Engineering a nanobody against a bacterial cupin

The starting design is a nanobody (VHH) that sits with all three of its CDR loops against the strands and neighbouring loops of a cupin from Alphaproteobacteria.

Target sequence, possibly one domain of the protein: MDFENITGVAKMAKTIDIEGEVSQMKFLEGRNRFSDTTGVFARLGEYRGDSMISAGGFSGTSQWERHPNGDEIVQIIKGSTKVILLTEDGPEEHNLNAGMFIIVPQNTWHQFNAPDGVTLMTTTPQPTEHIEEEFPPEEK

Starting nanobody: QVQLVESGGALVQPGGSLRLSCAASGFKGKLLAVRWYRQAPGKEREWVAGMHVILDETSYEDSVKGRFTISRDDARNTVYLQMNSLKPEDTAVYYCNVVQRREYWGQGTQVTVSS

Predicted starting complex, target first:
Amino acid sequence: MDFENITGVAKMAKTIDIEGEVSQMKFLEGRNRFSDTTGVFARLGEYRGDSMISAGGFSGTSQWERHPNGDEIVQIIKGSTKVILLTEDGPEEHNLNAGMFIIVPQNTWHQFNAPDGVTLMTTTPQPTEHIEEEFPPEEK
Amino acid sequence: QVQLVESGGALVQPGGSLRLSCAASGFKGKLLAVRWYRQAPGKEREWVAGMHVILDETSYEDSVKGRFTISRDDARNTVYLQMNSLKPEDTAVYYCNVVQRREYWGQGTQVTVSS
């Protein structure tokens, strides 16, 4: 039935044109925690069988999110963003621009704020938890 | 060790102004948010105003927009609520709320608006 399984197809290297893929997506202006992100992020590939590589662009402020199954790589392709990490010692601010990246630790609530716009690429362990609330719930 | 102490509540006439203060102490590291809530007699506590400390963004409940202003003084580690054009329906106990990793509450300060 599935001929791919019969052939035992090996993984093939694939070159990804990040800007080319992102150019086909919607740039989300004025993002807030209620915004619909459908069509904003291109799915570029899988990494290690458990993570999705995605890229997209927006201006404004994202929902709070976290990734319970591992660390996330966030790379800035174009523009700039603040990344707010909610640590045990309170919020940490990280300002990133093109050519920079950050590793967001496993299970850490984080939020993007990009008033002047950003295009970023992430390597994200699945799944993602996000909330619409203005601030994450208190940890117990 | 963490303490929030509100002050500035008073009896004022309609149309008057009042500034509430909330002195914050014992926090290690930055705050995430500061907020004001109020509770009128026989009613549930309601959110009034908030500030995202990191992004310096403010928000207000509809009935106080344009009349109330939330602000912060970093040097004094103090949060303020400037209340202008006060109305009798603003009568309540006002509570300071601070978010870091968890929420903290003050004991409240009474504001009474009447002739």

Numbering runs sequentially along each chain and follows no antibody scheme. In the binder's CDR1, K30 pairs with target E93, L32 lies among hydrophobic side chains, and A33 and R35 rest against target F135. CDR2 sets I54 and L55 on the strands, while its H52 touches target F135 and hydrogen-bonds to target Q111. In CDR3, R101 and R102 reach the target's acidic tail at E139 and E138.

All structures and binding effects described here are computed estimates, which only experiments could confirm. Each round makes one or two swaps in the parent sequence, meaning the best design so far, and is compared with it.

Round 1. CDR2 takes two swaps, I to D at position 54 and L to I at position 55. Predicted binding is much weaker. In the parent, I54 lies against target K82, I84, P91 and E93, and L55 against K82, I84 and N113, but the variant cannot be placed reliably. Aspartate probably suits this site poorly, since it brings a negative charge close to hydrophobic residues and to E93. Isoleucine also branches closer to the backbone than leucine, however, and the two effects cannot be separated. Neither swap is kept.

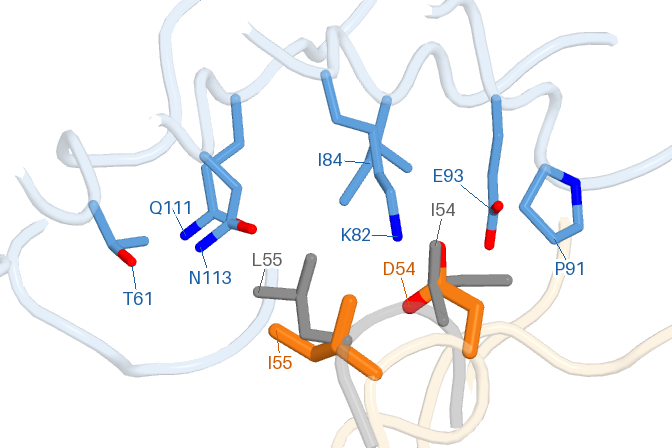
I to D at position 54 and L to I at position 55, with old side chains gray, new ones orange, and target residues including K82, I84, P91 and E93 blue. These views use one predicted model apiece and draw its polar contacts as dashes; a bond that most other predictions lack is treated as absent in the text.

Round 2. Swapping K to Y at position 30, in CDR1, gives a design far inferior by the score. The parent's lysine leans on target P91 and forms a salt bridge with E93. Tyrosine could in principle stack on proline, but it is bulkier and has no positive charge for the glutamate. That may be why no dependable binding arrangement emerges, and K30 stays.

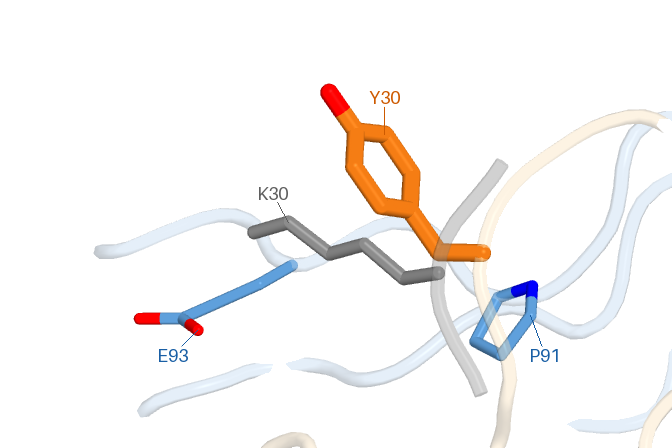
K to Y at position 30, beside target P91 and E93.

Round 3. The swap is R to H at position 101, in CDR3, and predicted binding is essentially unchanged. Arginine touches target L86 and makes a salt bridge with E139, whereas the shorter histidine settles against E88. Either the new contact compensates or the salt bridge contributes little. With nothing gained, the parent sequence stands.

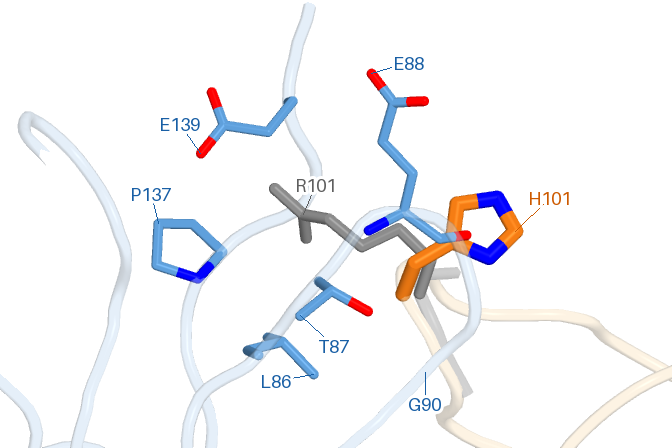
R to H at position 101, with target residues including L86, E88 and E139.

Round 4. This round combines L to Y at position 32, in CDR1, with R to L at position 101, in CDR3. The variant is predicted to bind far worse and is set aside. Binder L32 normally nestles among target W64, L86, P91 and F135, where a larger ring with a polar hydroxyl may not fit. Leucine at 101 also cannot pair with target E139. The variant's placement is uncertain, and either swap could be responsible.

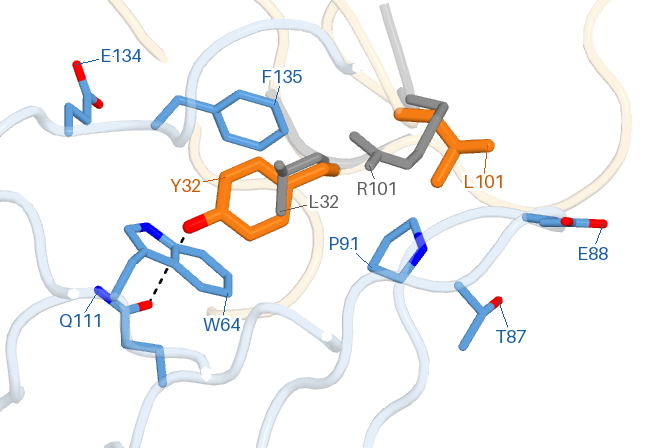
L to Y at position 32 and R to L at position 101, with target residues including W64, E88, P91 and F135.

Round 5. With L to H at position 55, in CDR2, predicted binding is weaker. Leucine covers target I84 and touches K82 and N113, while the histidine variant has no trustworthy position on the target. A flat, polar ring is plausibly a poorer partner for I84 and the carbon chain of K82. Leucine remains.

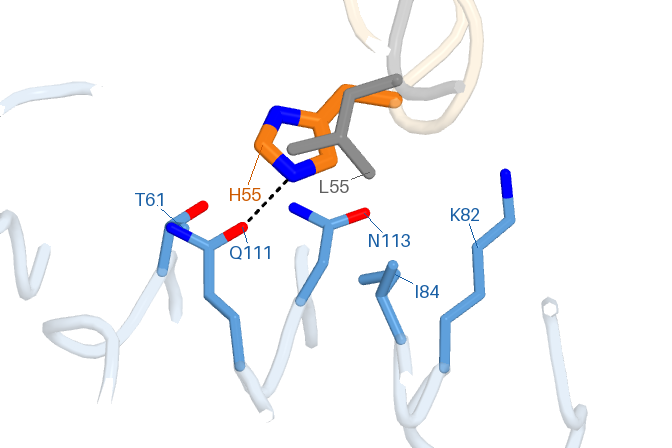
L to H at position 55, near target K82, I84 and N113.

Round 6. Also in CDR2, I to L at position 54 is inferior by the score. The parent's isoleucine fits against target K82, I84, P91 and E93, and no reliable contacts can be assigned to its replacement. The two side chains share size and hydrophobic character, so this patch appears sensitive to shape. I54 is retained.

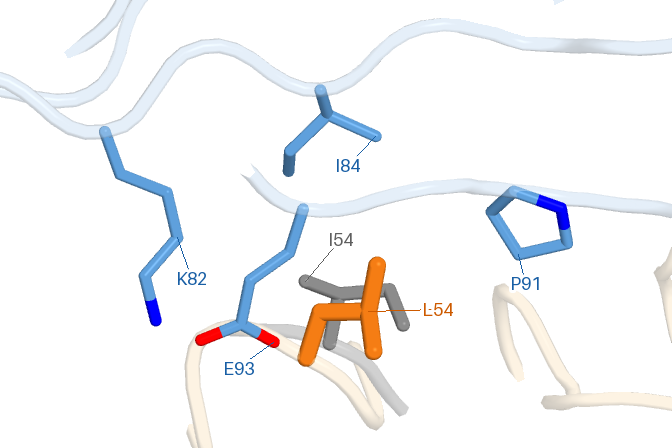
I to L at position 54, with target K82, I84, P91 and E93.

Round 7. The swaps are A to P at position 33, in CDR1, and E to F at position 103, in CDR3. Together they are predicted to make the nanobody bind worse. In the parent, A33 meets target F135 and E103 only grazes target E138; the variant finds no convincing placement. Proline may distort the backbone, or phenylalanine may sit awkwardly by the acidic tail. Both swaps are dropped.

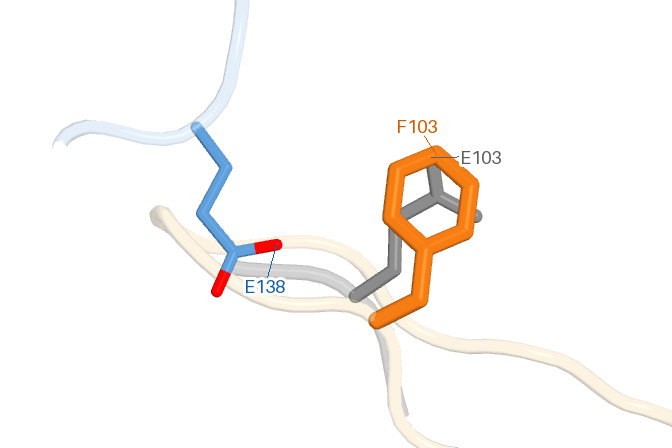
E to F at position 103 near target E138, with the variant laid onto the earlier design's pose.

Round 8. Changing L to P at position 32, in CDR1, makes predicted binding much weaker. Leucine's contacts with target W64, L86, P91 and F135 give way to an ill-defined complex. Proline has less reach and restricts the backbone, so it probably underfills this hydrophobic site and may reshape the loop. The starting design remains the parent sequence.

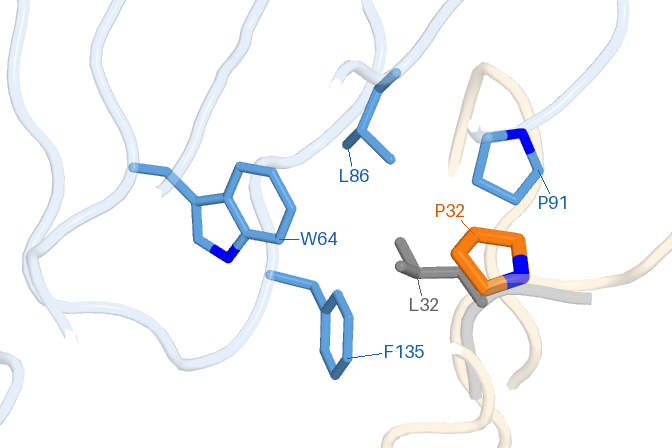
L to P at position 32, among target W64, L86, P91 and F135.

Round 9. In CDR3, the swap is R to N at position 102. Predicted binding is stronger, and the variant becomes the parent sequence. Asparagine gives up arginine's salt bridge with target E138 but still rests against that residue, and neighbouring binder R101 gains a hydrogen bond to the backbone of target P137. The smaller side chain may let the loop settle more favorably. An exposed salt bridge competes with water and can be worth less than it appears.

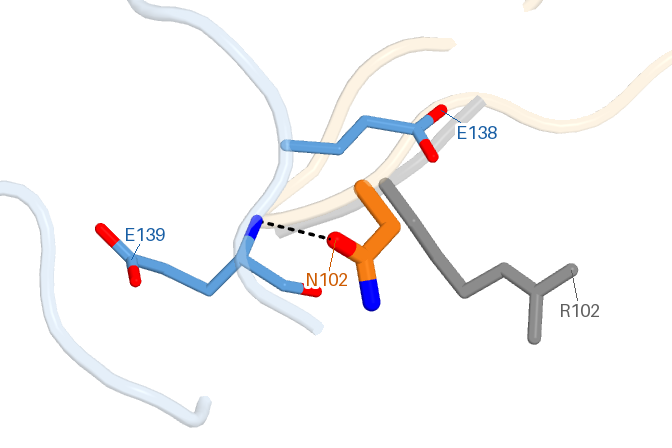
R to N at position 102, with target E138 and E139.

Round 10. The design with E to D at position 57, in CDR2, is about level with its parent by the score. Glutamate only brushes target T61 and N113, and the shorter aspartate makes no lasting contact. So marginal a touch seems to matter little, and the swap is not carried forward.

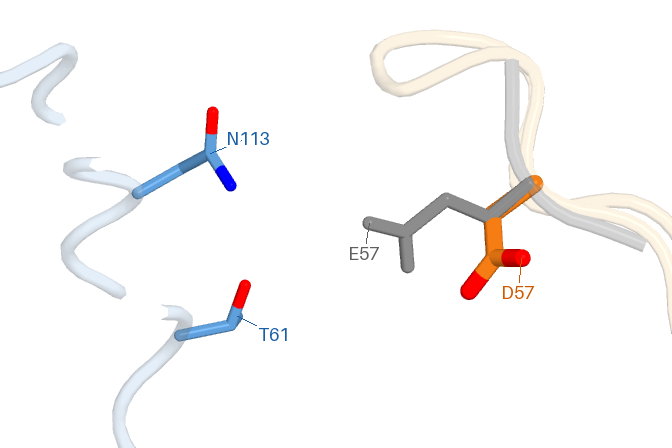
E to D at position 57, near target T61 and N113.

Round 11. A to I at position 33, in CDR1, accompanies E to N at position 103, in CDR3. The result is far inferior by the score and is discarded. In this parent, A33 touches target F135, while E103 lies against target E138 and makes a backbone hydrogen bond to it. The variant cannot be positioned with confidence. Isoleucine's branch may crowd its surroundings, or asparagine may disturb CDR3, but neither effect is isolated.

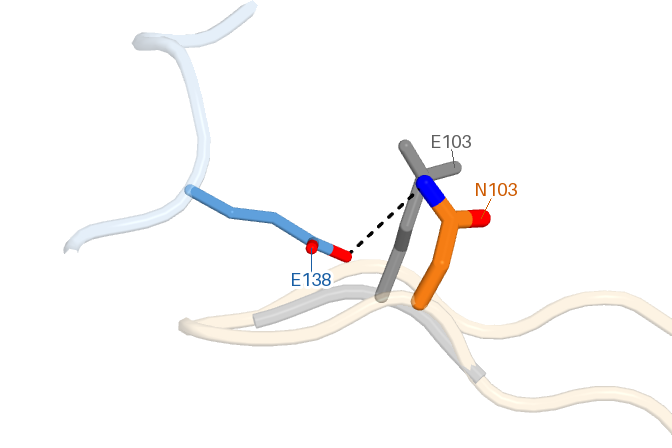
E to N at position 103, beside target E138.

Round 12. The single CDR3 swap E to Q at position 103 is superior by the score and joins the parent sequence. Despite its backbone hydrogen bond, the binder's glutamate holds a negative charge close to target E138. Glutamine is similar in size but neutral, and here only skims E138. Since contact decreases, relief of charge repulsion is the likelier explanation.

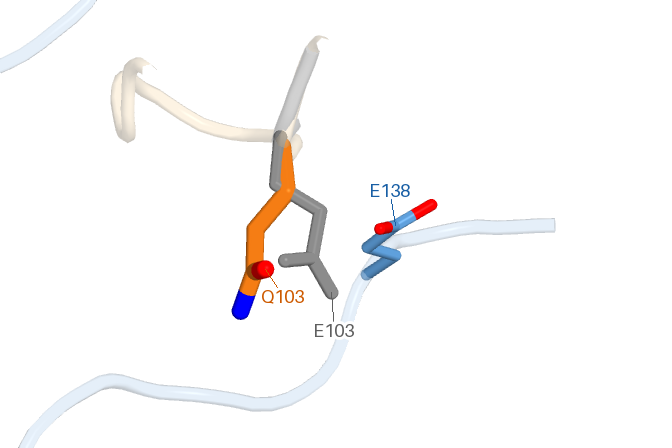
E to Q at position 103, beside target E138.

Round 13. A to L at position 33, in CDR1, is paired with H to N at position 52, in CDR2. The variant is predicted to bind better, and both swaps are carried forward. Leucine keeps alanine's contact with target F135 and extends to E134. Asparagine has no persistent target contact, whereas histidine touches F135. Elsewhere, binder R101 gains a hydrogen bond to the backbone of target P136, while binder L32 and I54 lose touch with target F135 and K82, respectively. Leucine may use room freed by the smaller residue at 52, but neither swap can take the credit alone.

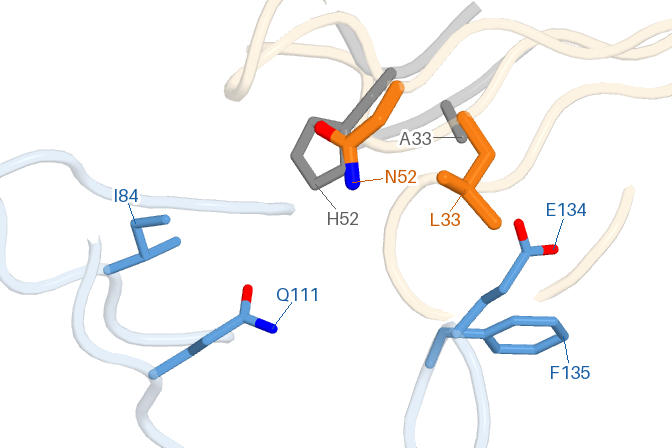
A to L at position 33 and H to N at position 52, with target I84, Q111, E134 and F135.

Round 14. After L to Q at position 33, in CDR1, predicted binding is weaker. Glutamine still meets target F135 and forms a hydrogen bond with E134, and binder R35 comes against F135 as well. However, binder R101 loses its bond to the backbone of target P136. The new polar contact apparently does not repay that loss and the cost of taking an amide out of water. Leucine stays.

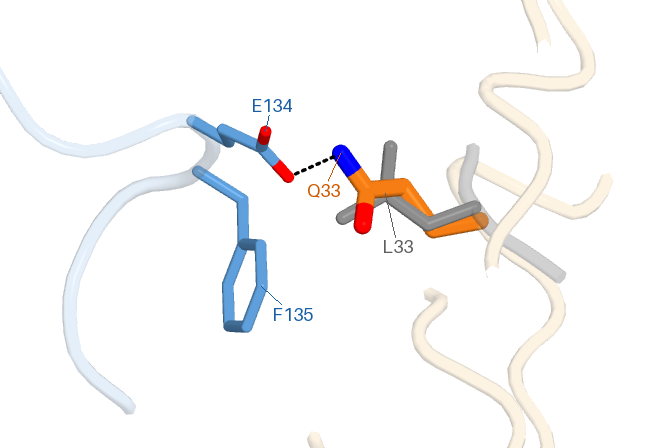
L to Q at position 33, with target E134 and F135.

Round 15. V to A at position 99, in CDR3, yields a design predicted to bind far worse, so valine is kept. Both side chains touch target F135, but the wider interface shifts. Binder K30 leaves target P91, and binder Q100 loses its contact with target D89, including the hydrogen bond to that residue's backbone. In exchange, binder K28 forms a salt bridge with D89 and binder L32 meets target L86. Valine's bulk may hold the loops in a more productive position.

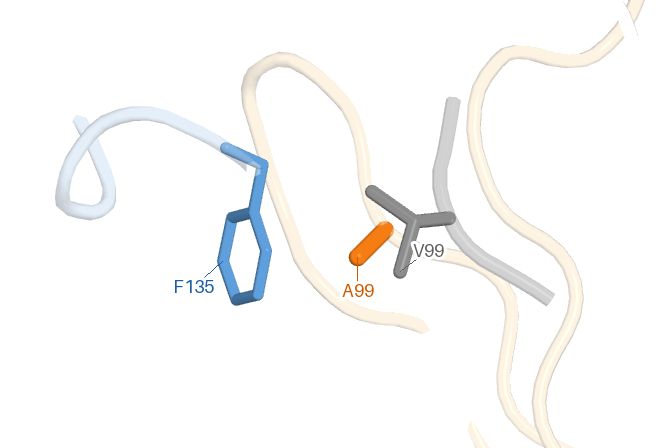
V to A at position 99, beside target F135.

The best design overall comes from round 13 and is far superior to the start by the score, with a confidently predicted interface. It carries A to L at position 33, H to N at position 52, R to N at position 102 and E to Q at position 103.

Final nanobody: QVQLVESGGALVQPGGSLRLSCAASGFKGKLLLVRWYRQAPGKEREWVAGMNVILDETSYEDSVKGRFTISRDDARNTVYLQMNSLKPEDTAVYYCNVVQRNQYWGQGTQVTVSS

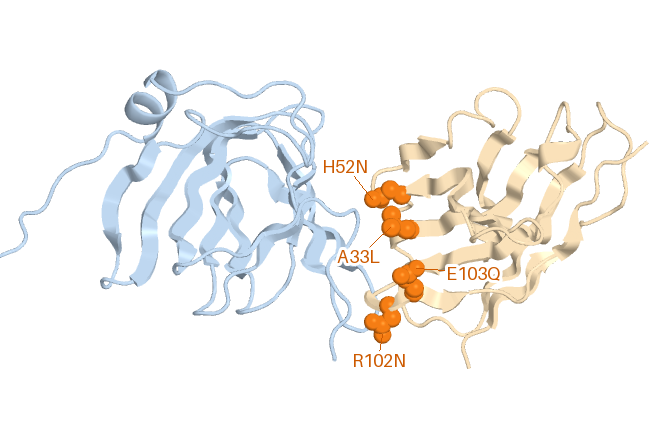
The whole final complex, with the target pale blue, the binder pale orange and side chains that differ from the start as orange spheres.

For this target, the predictions favor aliphatic side chains of well-matched shape at the heart of the interface. Binder L33 and V99 meet target F135, L32 sits against W64 and P91, I54 covers I84 and P91, and L55 lies by N113. Around them, binder K30 supplies a positive charge for target E93, while Q100 and R101 hydrogen-bond to the target's loop backbone, although histidine is tolerated at 101 in the starting design. Beside target E138, the neutral amides N102 and Q103 are preferred to the original charged residues.

The predictions argue against a negative charge at binder position 103, a smaller side chain at 99, tyrosine at 30, proline at 32, and polar replacements for the leucines at 33 and 55. At position 54, even a change of branching is unfavorable.